Researcher: The nanobody covers a patch of strands and adjoining loops on CspD, a bacterial cold shock protein.

The target sequence is: MAEGKIKRVTDKGFGFIETDSGSDMFFHSSALEGVNYDDLREGQLVSYNVGSGPKGPRAENVQLLED

The starting binder is: QVQLQESGGGLVQPGGSLRLSCAASGFTFSDYNMSWVRQAPEKGLEWVSTIASKGDVTYYKDSVKGRFTVSRDNAKNTLYLQMNSLKPEDAAQYYCARLEKGSGSIEDWEELLRGQGTQVTVSS

Predicted structure:
């Protein structure tokens, strides 16, 4: 379980999570749990698990950390 | 001129180990996240591992977790891949790749900046 901050949300159904390492973490809208993609905003804190995609790591099980 | 040169490949028996190296030049190595990718005969390129520019965070393809270790020595401009418990399915040409600045994943295989590769062969 890792934590990060939503850095970018595109109009194409995917976005990026800013990490402390400077290695932005890709996520697809299908990885979201408990939040709609259209409701995400830059700066929100999230938790996620690191999974594997064909081109590198990607976030899975992405959840907002605040209520 | 950016250059990446892989070395350390060879023939190894199943269960064996190899350590790959990648010498980087022509750019500020410590500014970039780096990846290892591989290609088996008649197959497409496959991502294997990524290491952040400072070497503090690593990611692995699921099938190599626990067997492969990526590392880097920024003072020597060198990227490494320690491969243990090698399996026949690991046999491939292995490439060192520089990711776009800030990126943790490969965006476009055809524009990926990589070396010529080093061959890993696993045979019983």
């Amino acid at each position: 379980m890792a934590e990060g901050k939503i850095k970018r949300v595109t109009d194409k159904g995917f976005g990026f999570i800013e990490t402390d390492s400077g290695s932005d973490m890709f996520f697809h809208s299908s990885a979201l749990e408990g939040v709609n993609y259209d409701d995400l905003r830059e700066g929100q804190l999230v938790s996620y698990n690191v999974g594997s995609g064909p081109k590198g790591p990607r976030a899975e099980n992405v959840q907002l950390l605040e209520d | 001129q950016v250059q990446l040169q892989e070395s350390g490949g060879g023939l190894v028996q199943p269960g064996g180990s190899l350590r790959l190296s990648c010498a980087a030049s022509g750019f500020t190595f410590s500014d970039y996240n780096m990846s290892w990718v591989r290609q088996a005969p008649e197959k497409g390129l496959e991502w294997v591992s990524t290491i952040a520019s400072k070497g503090d965070v690593t990611y692995y393809k699921d099938s190599v977790k626990g067997r492969f270790t990526v590392s880097r020595d920024n003072a020597k401009n060198t990227l490494y891949l320690q491969m243990n418990s090698l399996k026949p399915e690991d046999a491939a040409q292995y490439y060192c790749a520089r990711l776009e600045k800030g990126s943790g994943s490969i965006e476009d295989w055809e524009e990926l900046l990589r070396g010529q590769g080093t061959q890993v062969t696993v045979s019983s």

Numbering each chain sequentially, with no antibody scheme, how do they meet?

Modeller: The patch spans target Ser21 to Phe26 and Val50 to Pro57, and all three binder CDR loops and part of the framework touch it. Every structure and effect on binding here is computed, with none measured experimentally. Each variant is compared with the reference, the best design so far.

Researcher: What about Y59F in CDR2 with I106W in CDR3?

Modeller: The pair is expected to hurt. Binder Tyr59 rests on target Met25, Val50 and Pro57, while binder Ile106 touches target Lys55 and shares a backbone hydrogen bond with it. The variant cannot be placed reliably, so the cause is unclear.

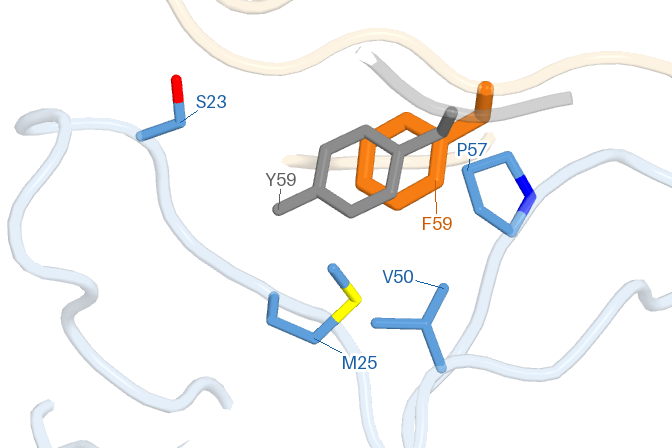
Y59F beside target Met25, Val50 and Pro57, with the old side chain gray, the new one orange and target residues blue. In every panel, a dashed line is a polar contact in that particular model; only those that persist from model to model count as bonds in the text.

Researcher: And A52N in CDR2 with S103H in CDR3?

Modeller: These are expected to help, and both enter the reference. Binder Ala52 only grazes target Ser21, whereas asparagine's amide hydrogen-bonds to its backbone. Binder position 103 brushes target Ser23 and, as histidine, Asp24 too. The new bond may contribute, but neither substitution is isolated.

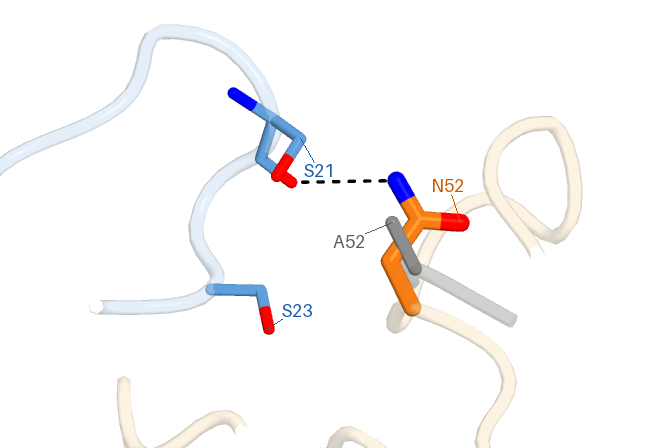
A52N beside target Ser21 and Ser23.

Researcher: What does E107L do in CDR3?

Modeller: It is expected to make little difference, so the reference stands. Binder Glu107's backbone hydrogen bond to target Lys55 gives way to leucine contact with target Phe16. Binder His103 and Ser105 also meet target Phe16 and Gly56, respectively. Gains and losses may cancel.

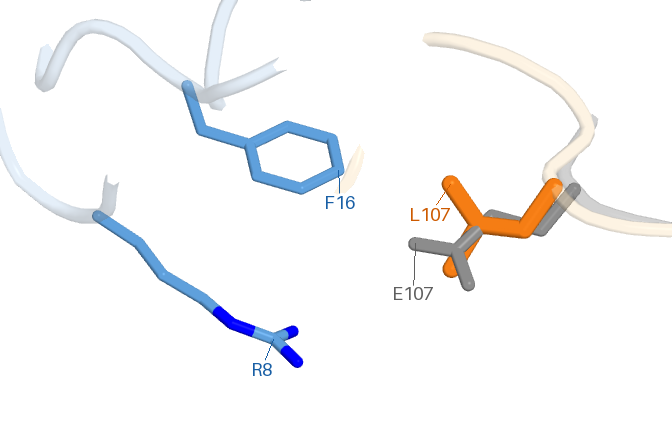
E107L near target Arg8 and Phe16.

Researcher: And W109E, further along that loop?

Modeller: That is expected to hurt. Binder Trp109 lies against target Lys55, while glutamate finds no stable partner. Binder Glu107 gains contacts, including a salt bridge to target Arg58, but loses its backbone bond, and binder Tyr60 and Asp62 lose their hydrogen bonds to target Ser52.

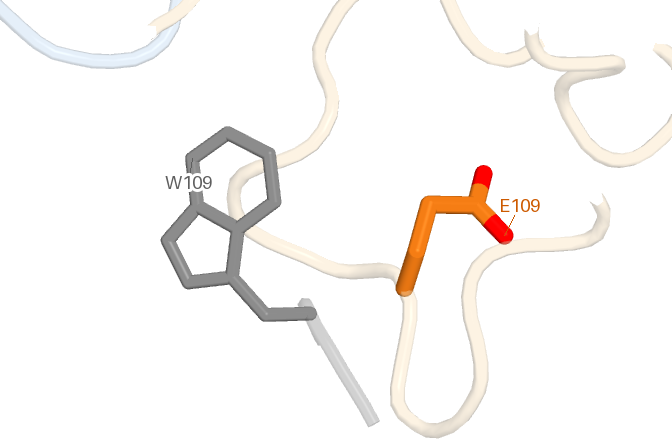
W109E, with the old binder overlaid on the new pose and no target residue near enough to draw.

Researcher: How does Y59A with E107Q fare?

Modeller: Together they are expected to hurt. Binder Ala59 keeps target Pro57 but no longer reaches Met25 or Val50, and binder Gln107 merely skims target Phe16 and Lys55. Binder Asn33 and Asn52 lose their bonds to the backbone of target Gly22 and Ser21. Reduced hydrophobic coverage is one possible cause.

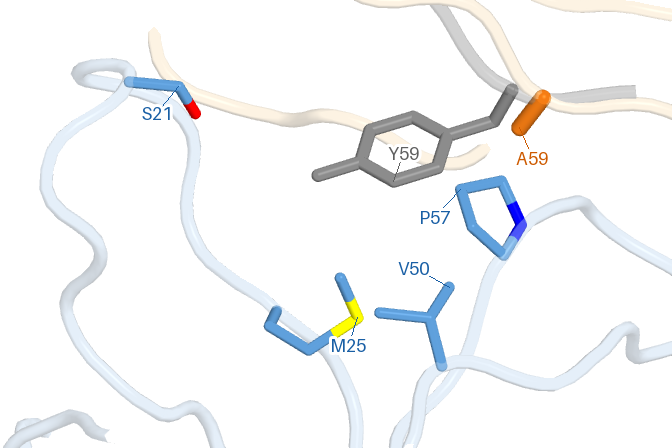
Y59A beside target Met25, Val50 and Pro57.

Researcher: What about W109S?

Modeller: Serine is expected to hurt greatly. It removes the broad ring lying on target Lys55, although without a dependable pose that explanation remains an inference.

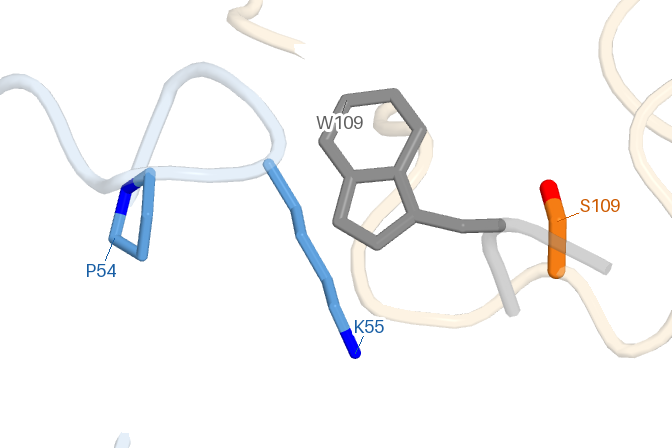
W109S overlaid on the earlier design's pose, near target Pro54 and Lys55.

Researcher: And S105G in CDR3?

Modeller: It is expected to hurt. Binder Ser105 hydrogen-bonds to the backbone of target Pro57; glycine lacks the hydroxyl and only brushes target Lys55. The bonds from binder Asn33 and Asn52 also disappear.

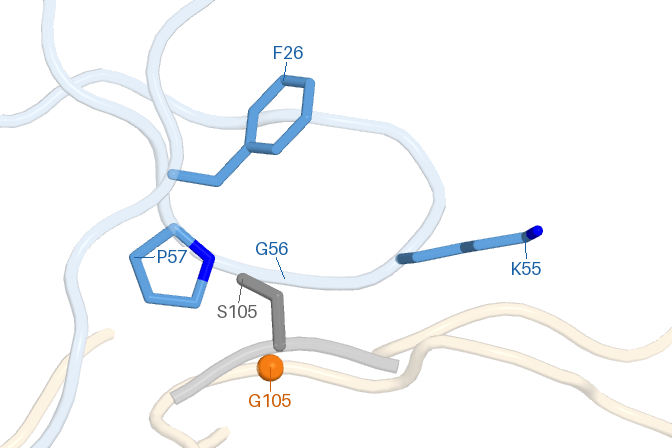
S105G near target Lys55, Gly56 and Pro57.

Researcher: What of N33L in CDR1 with V57I in CDR2?

Modeller: This combination is expected to hurt. Binder position 33 trades its bond to target Gly22 for contact with target Ser23. Binder position 57 still touches target Ser21, but binder Asn52 loses its bond there. The added nonpolar bulk may suit this polar stretch poorly.

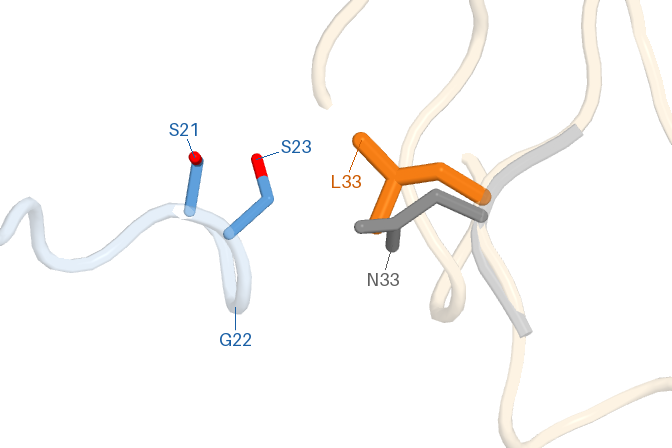
N33L beside target Ser21, Gly22 and Ser23.

Researcher: How about W109R?

Modeller: Arginine is expected to hurt badly, and no trustworthy pose emerges. Since acidic, small polar and basic replacements all fall short, tryptophan's aromatic face against target Lys55 probably matters.

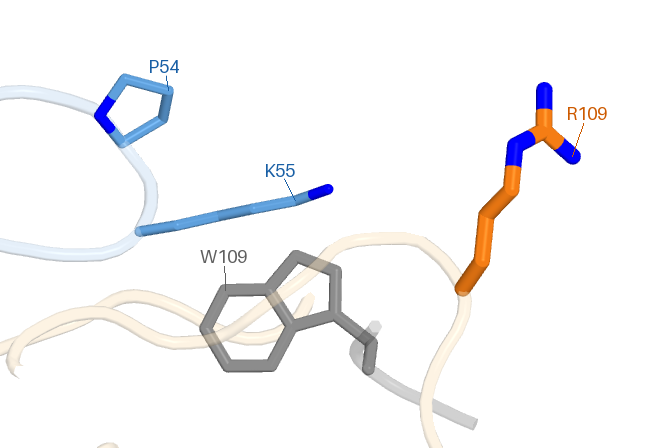
W109R overlaid on the earlier design's pose, near target Pro54 and Lys55.

Researcher: What does S105M do?

Modeller: It is expected to help and joins the reference. Serine's bond to target Pro57 goes, but methionine settles against target Phe26 and Lys55, and binder Asn33 gains contact with target Ser23. A flexible nonpolar chain seems to offer more here than a hydroxyl, while glycine offers neither.

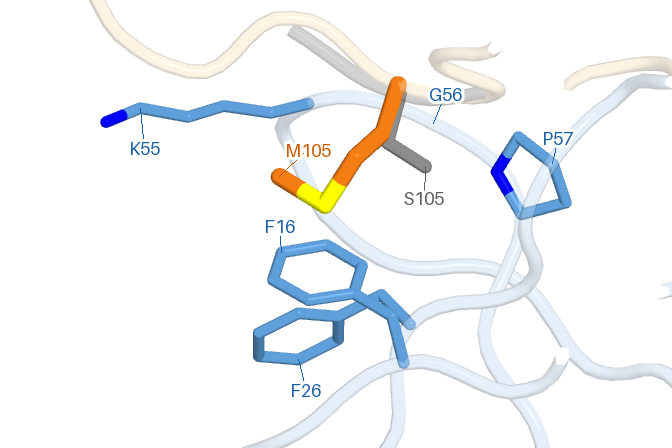
S105M beside target Phe26, Lys55 and Pro57.

Researcher: And Y59L?

Modeller: Leucine is expected to hurt severely. There is no reliable structure to explain why, but hydrophobicity alone apparently cannot replace tyrosine's fit over target Met25, Val50 and Pro57.

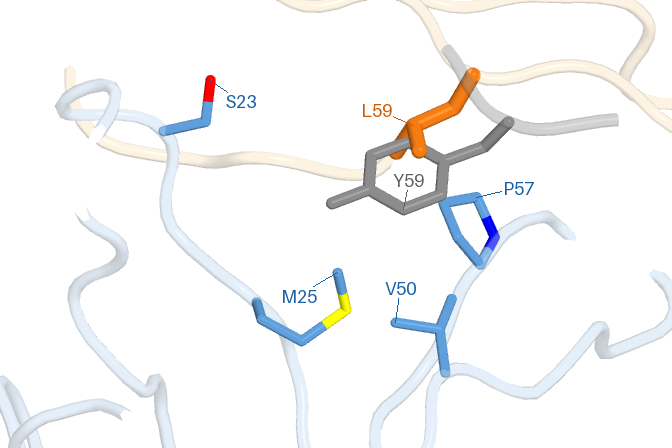
Y59L beside target Met25, Val50 and Pro57.

Researcher: What happens with G102D in CDR3?

Modeller: That is expected to hurt a great deal. Glycine's backbone bond with target Asp24 survives, but the new carboxylate sits near that residue's negative charge. Repulsion plausibly outweighs gains elsewhere, such as binder His103 meeting target Phe16.

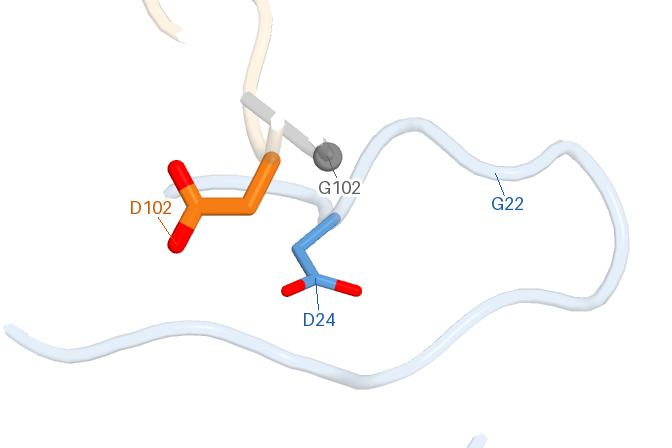
G102D near target Gly22 and Asp24.

Researcher: And G102N with E107W?

Modeller: They are expected to hurt substantially. Binder Asn102 bonds to target Gly22's backbone, and binder positions 102 and 104 both lose backbone pairing with target Asp24. Binder Trp107 lies on target Phe14 and Phe26 in place of the Lys55 bond. The lost pairing may matter, though either substitution could be responsible.

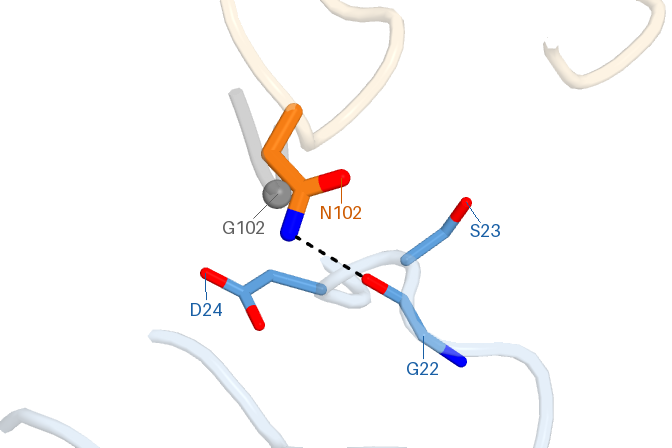
G102N near target Gly22, Ser23 and Asp24.

Researcher: What about Y59H with G102A?

Modeller: This variant is expected to hurt heavily. Binder His59 retains target Val50 and Pro57 but loses Met25. Binder Ala102 keeps its backbone bond with target Asp24, while binder Gly104 loses its own. Position 102 may tolerate side chains poorly whatever their charge, but this pair cannot establish that.

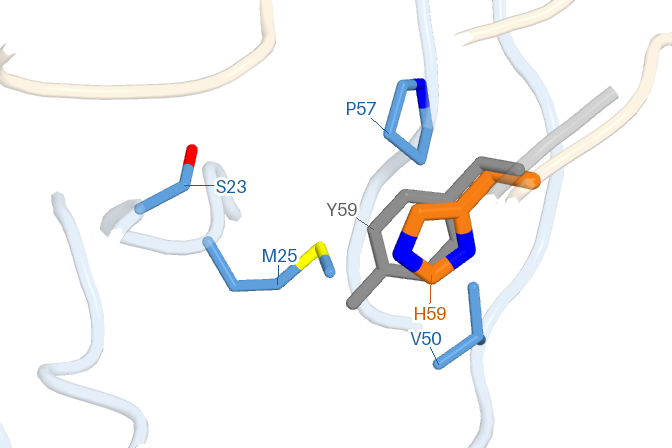
Y59H beside target Met25, Val50 and Pro57.

Researcher: How does G104L in CDR3 fare?

Modeller: It is expected to help, making a new reference. Glycine's backbone bond with target Asp24 yields to leucine lying across target Ser23, Asp24 and Met25. Binder Asn33 moves its bond from target Gly22 to Ser23, and binder Asn52 loses its bond. Covering more surface presumably repays those losses.

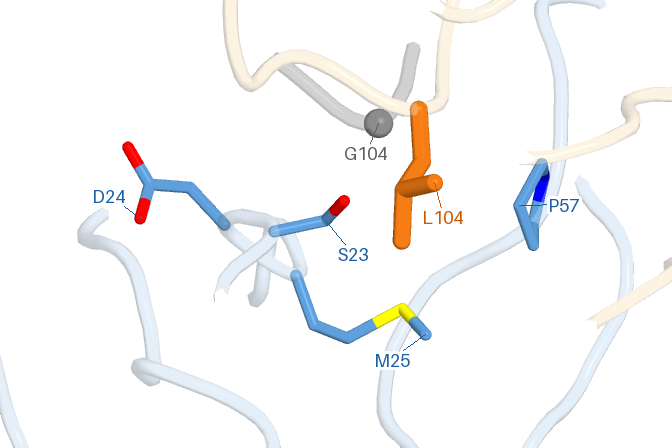
G104L beside target Ser23, Asp24 and Met25.

Researcher: And L104W?

Modeller: Tryptophan is expected to hurt sharply, so leucine stays. The ring keeps target Ser23 and Met25 and exchanges Asp24 for Pro57. It may be too bulky, though these contacts do not explain so large a drop.

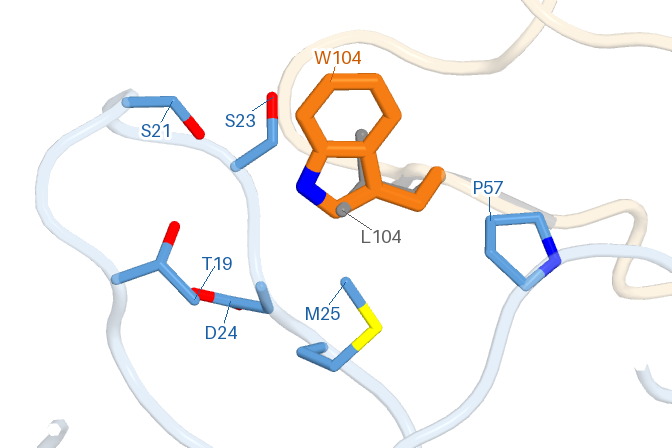
L104W near target Ser23, Asp24, Met25 and Pro57.

Researcher: Which design comes out best overall?

Modeller: The one carrying A52N, S103H, G104L and S105M. Its predicted binding is far better than the start's, with moderate confidence in the modelled interface.

Its sequence is: QVQLQESGGGLVQPGGSLRLSCAASGFTFSDYNMSWVRQAPEKGLEWVSTINSKGDVTYYKDSVKGRFTVSRDNAKNTLYLQMNSLKPEDAAQYYCARLEKGHLMIEDWEELLRGQGTQVTVSS

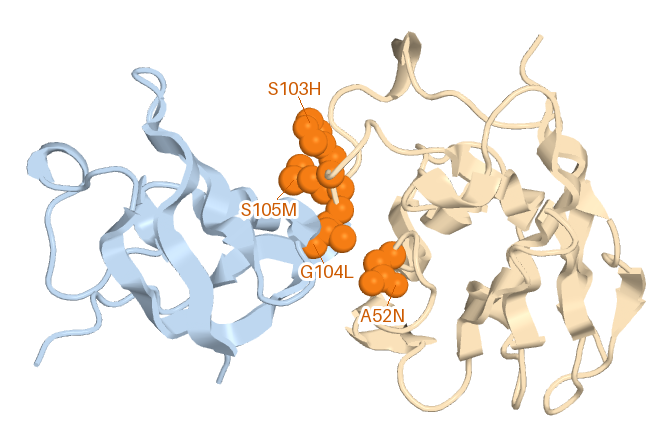
The whole final complex, with the target pale blue, the binder pale orange and side chains differing from the start as orange spheres.

Researcher: What does this target want from a binder?

Modeller: The predictions favor keeping binder Tyr59 over target Met25, Val50 and Pro57, and binder Trp109 against target Lys55. They also favor medium-sized nonpolar chains in CDR3: Leu104 across target Ser23 to Met25, and Met105 on target Phe26, Lys55 and Gly56.

Backbone bonds tie binder Gly102 to target Asp24, and binder Ile106 and Glu107 to target Lys55, though position 107 tolerates leucine. Binder Asn33 supplies a polar partner for target Ser23. In the framework, which is never varied, Trp47 covers target Lys55 to Pro57, while Tyr60 and Asp62 bond to target Ser52.

On the binder, the predictions argue against replacing Tyr59 or Trp109, adding a side chain at 102, particularly an acidic one, stripping 105 to glycine, or enlarging 104 to tryptophan.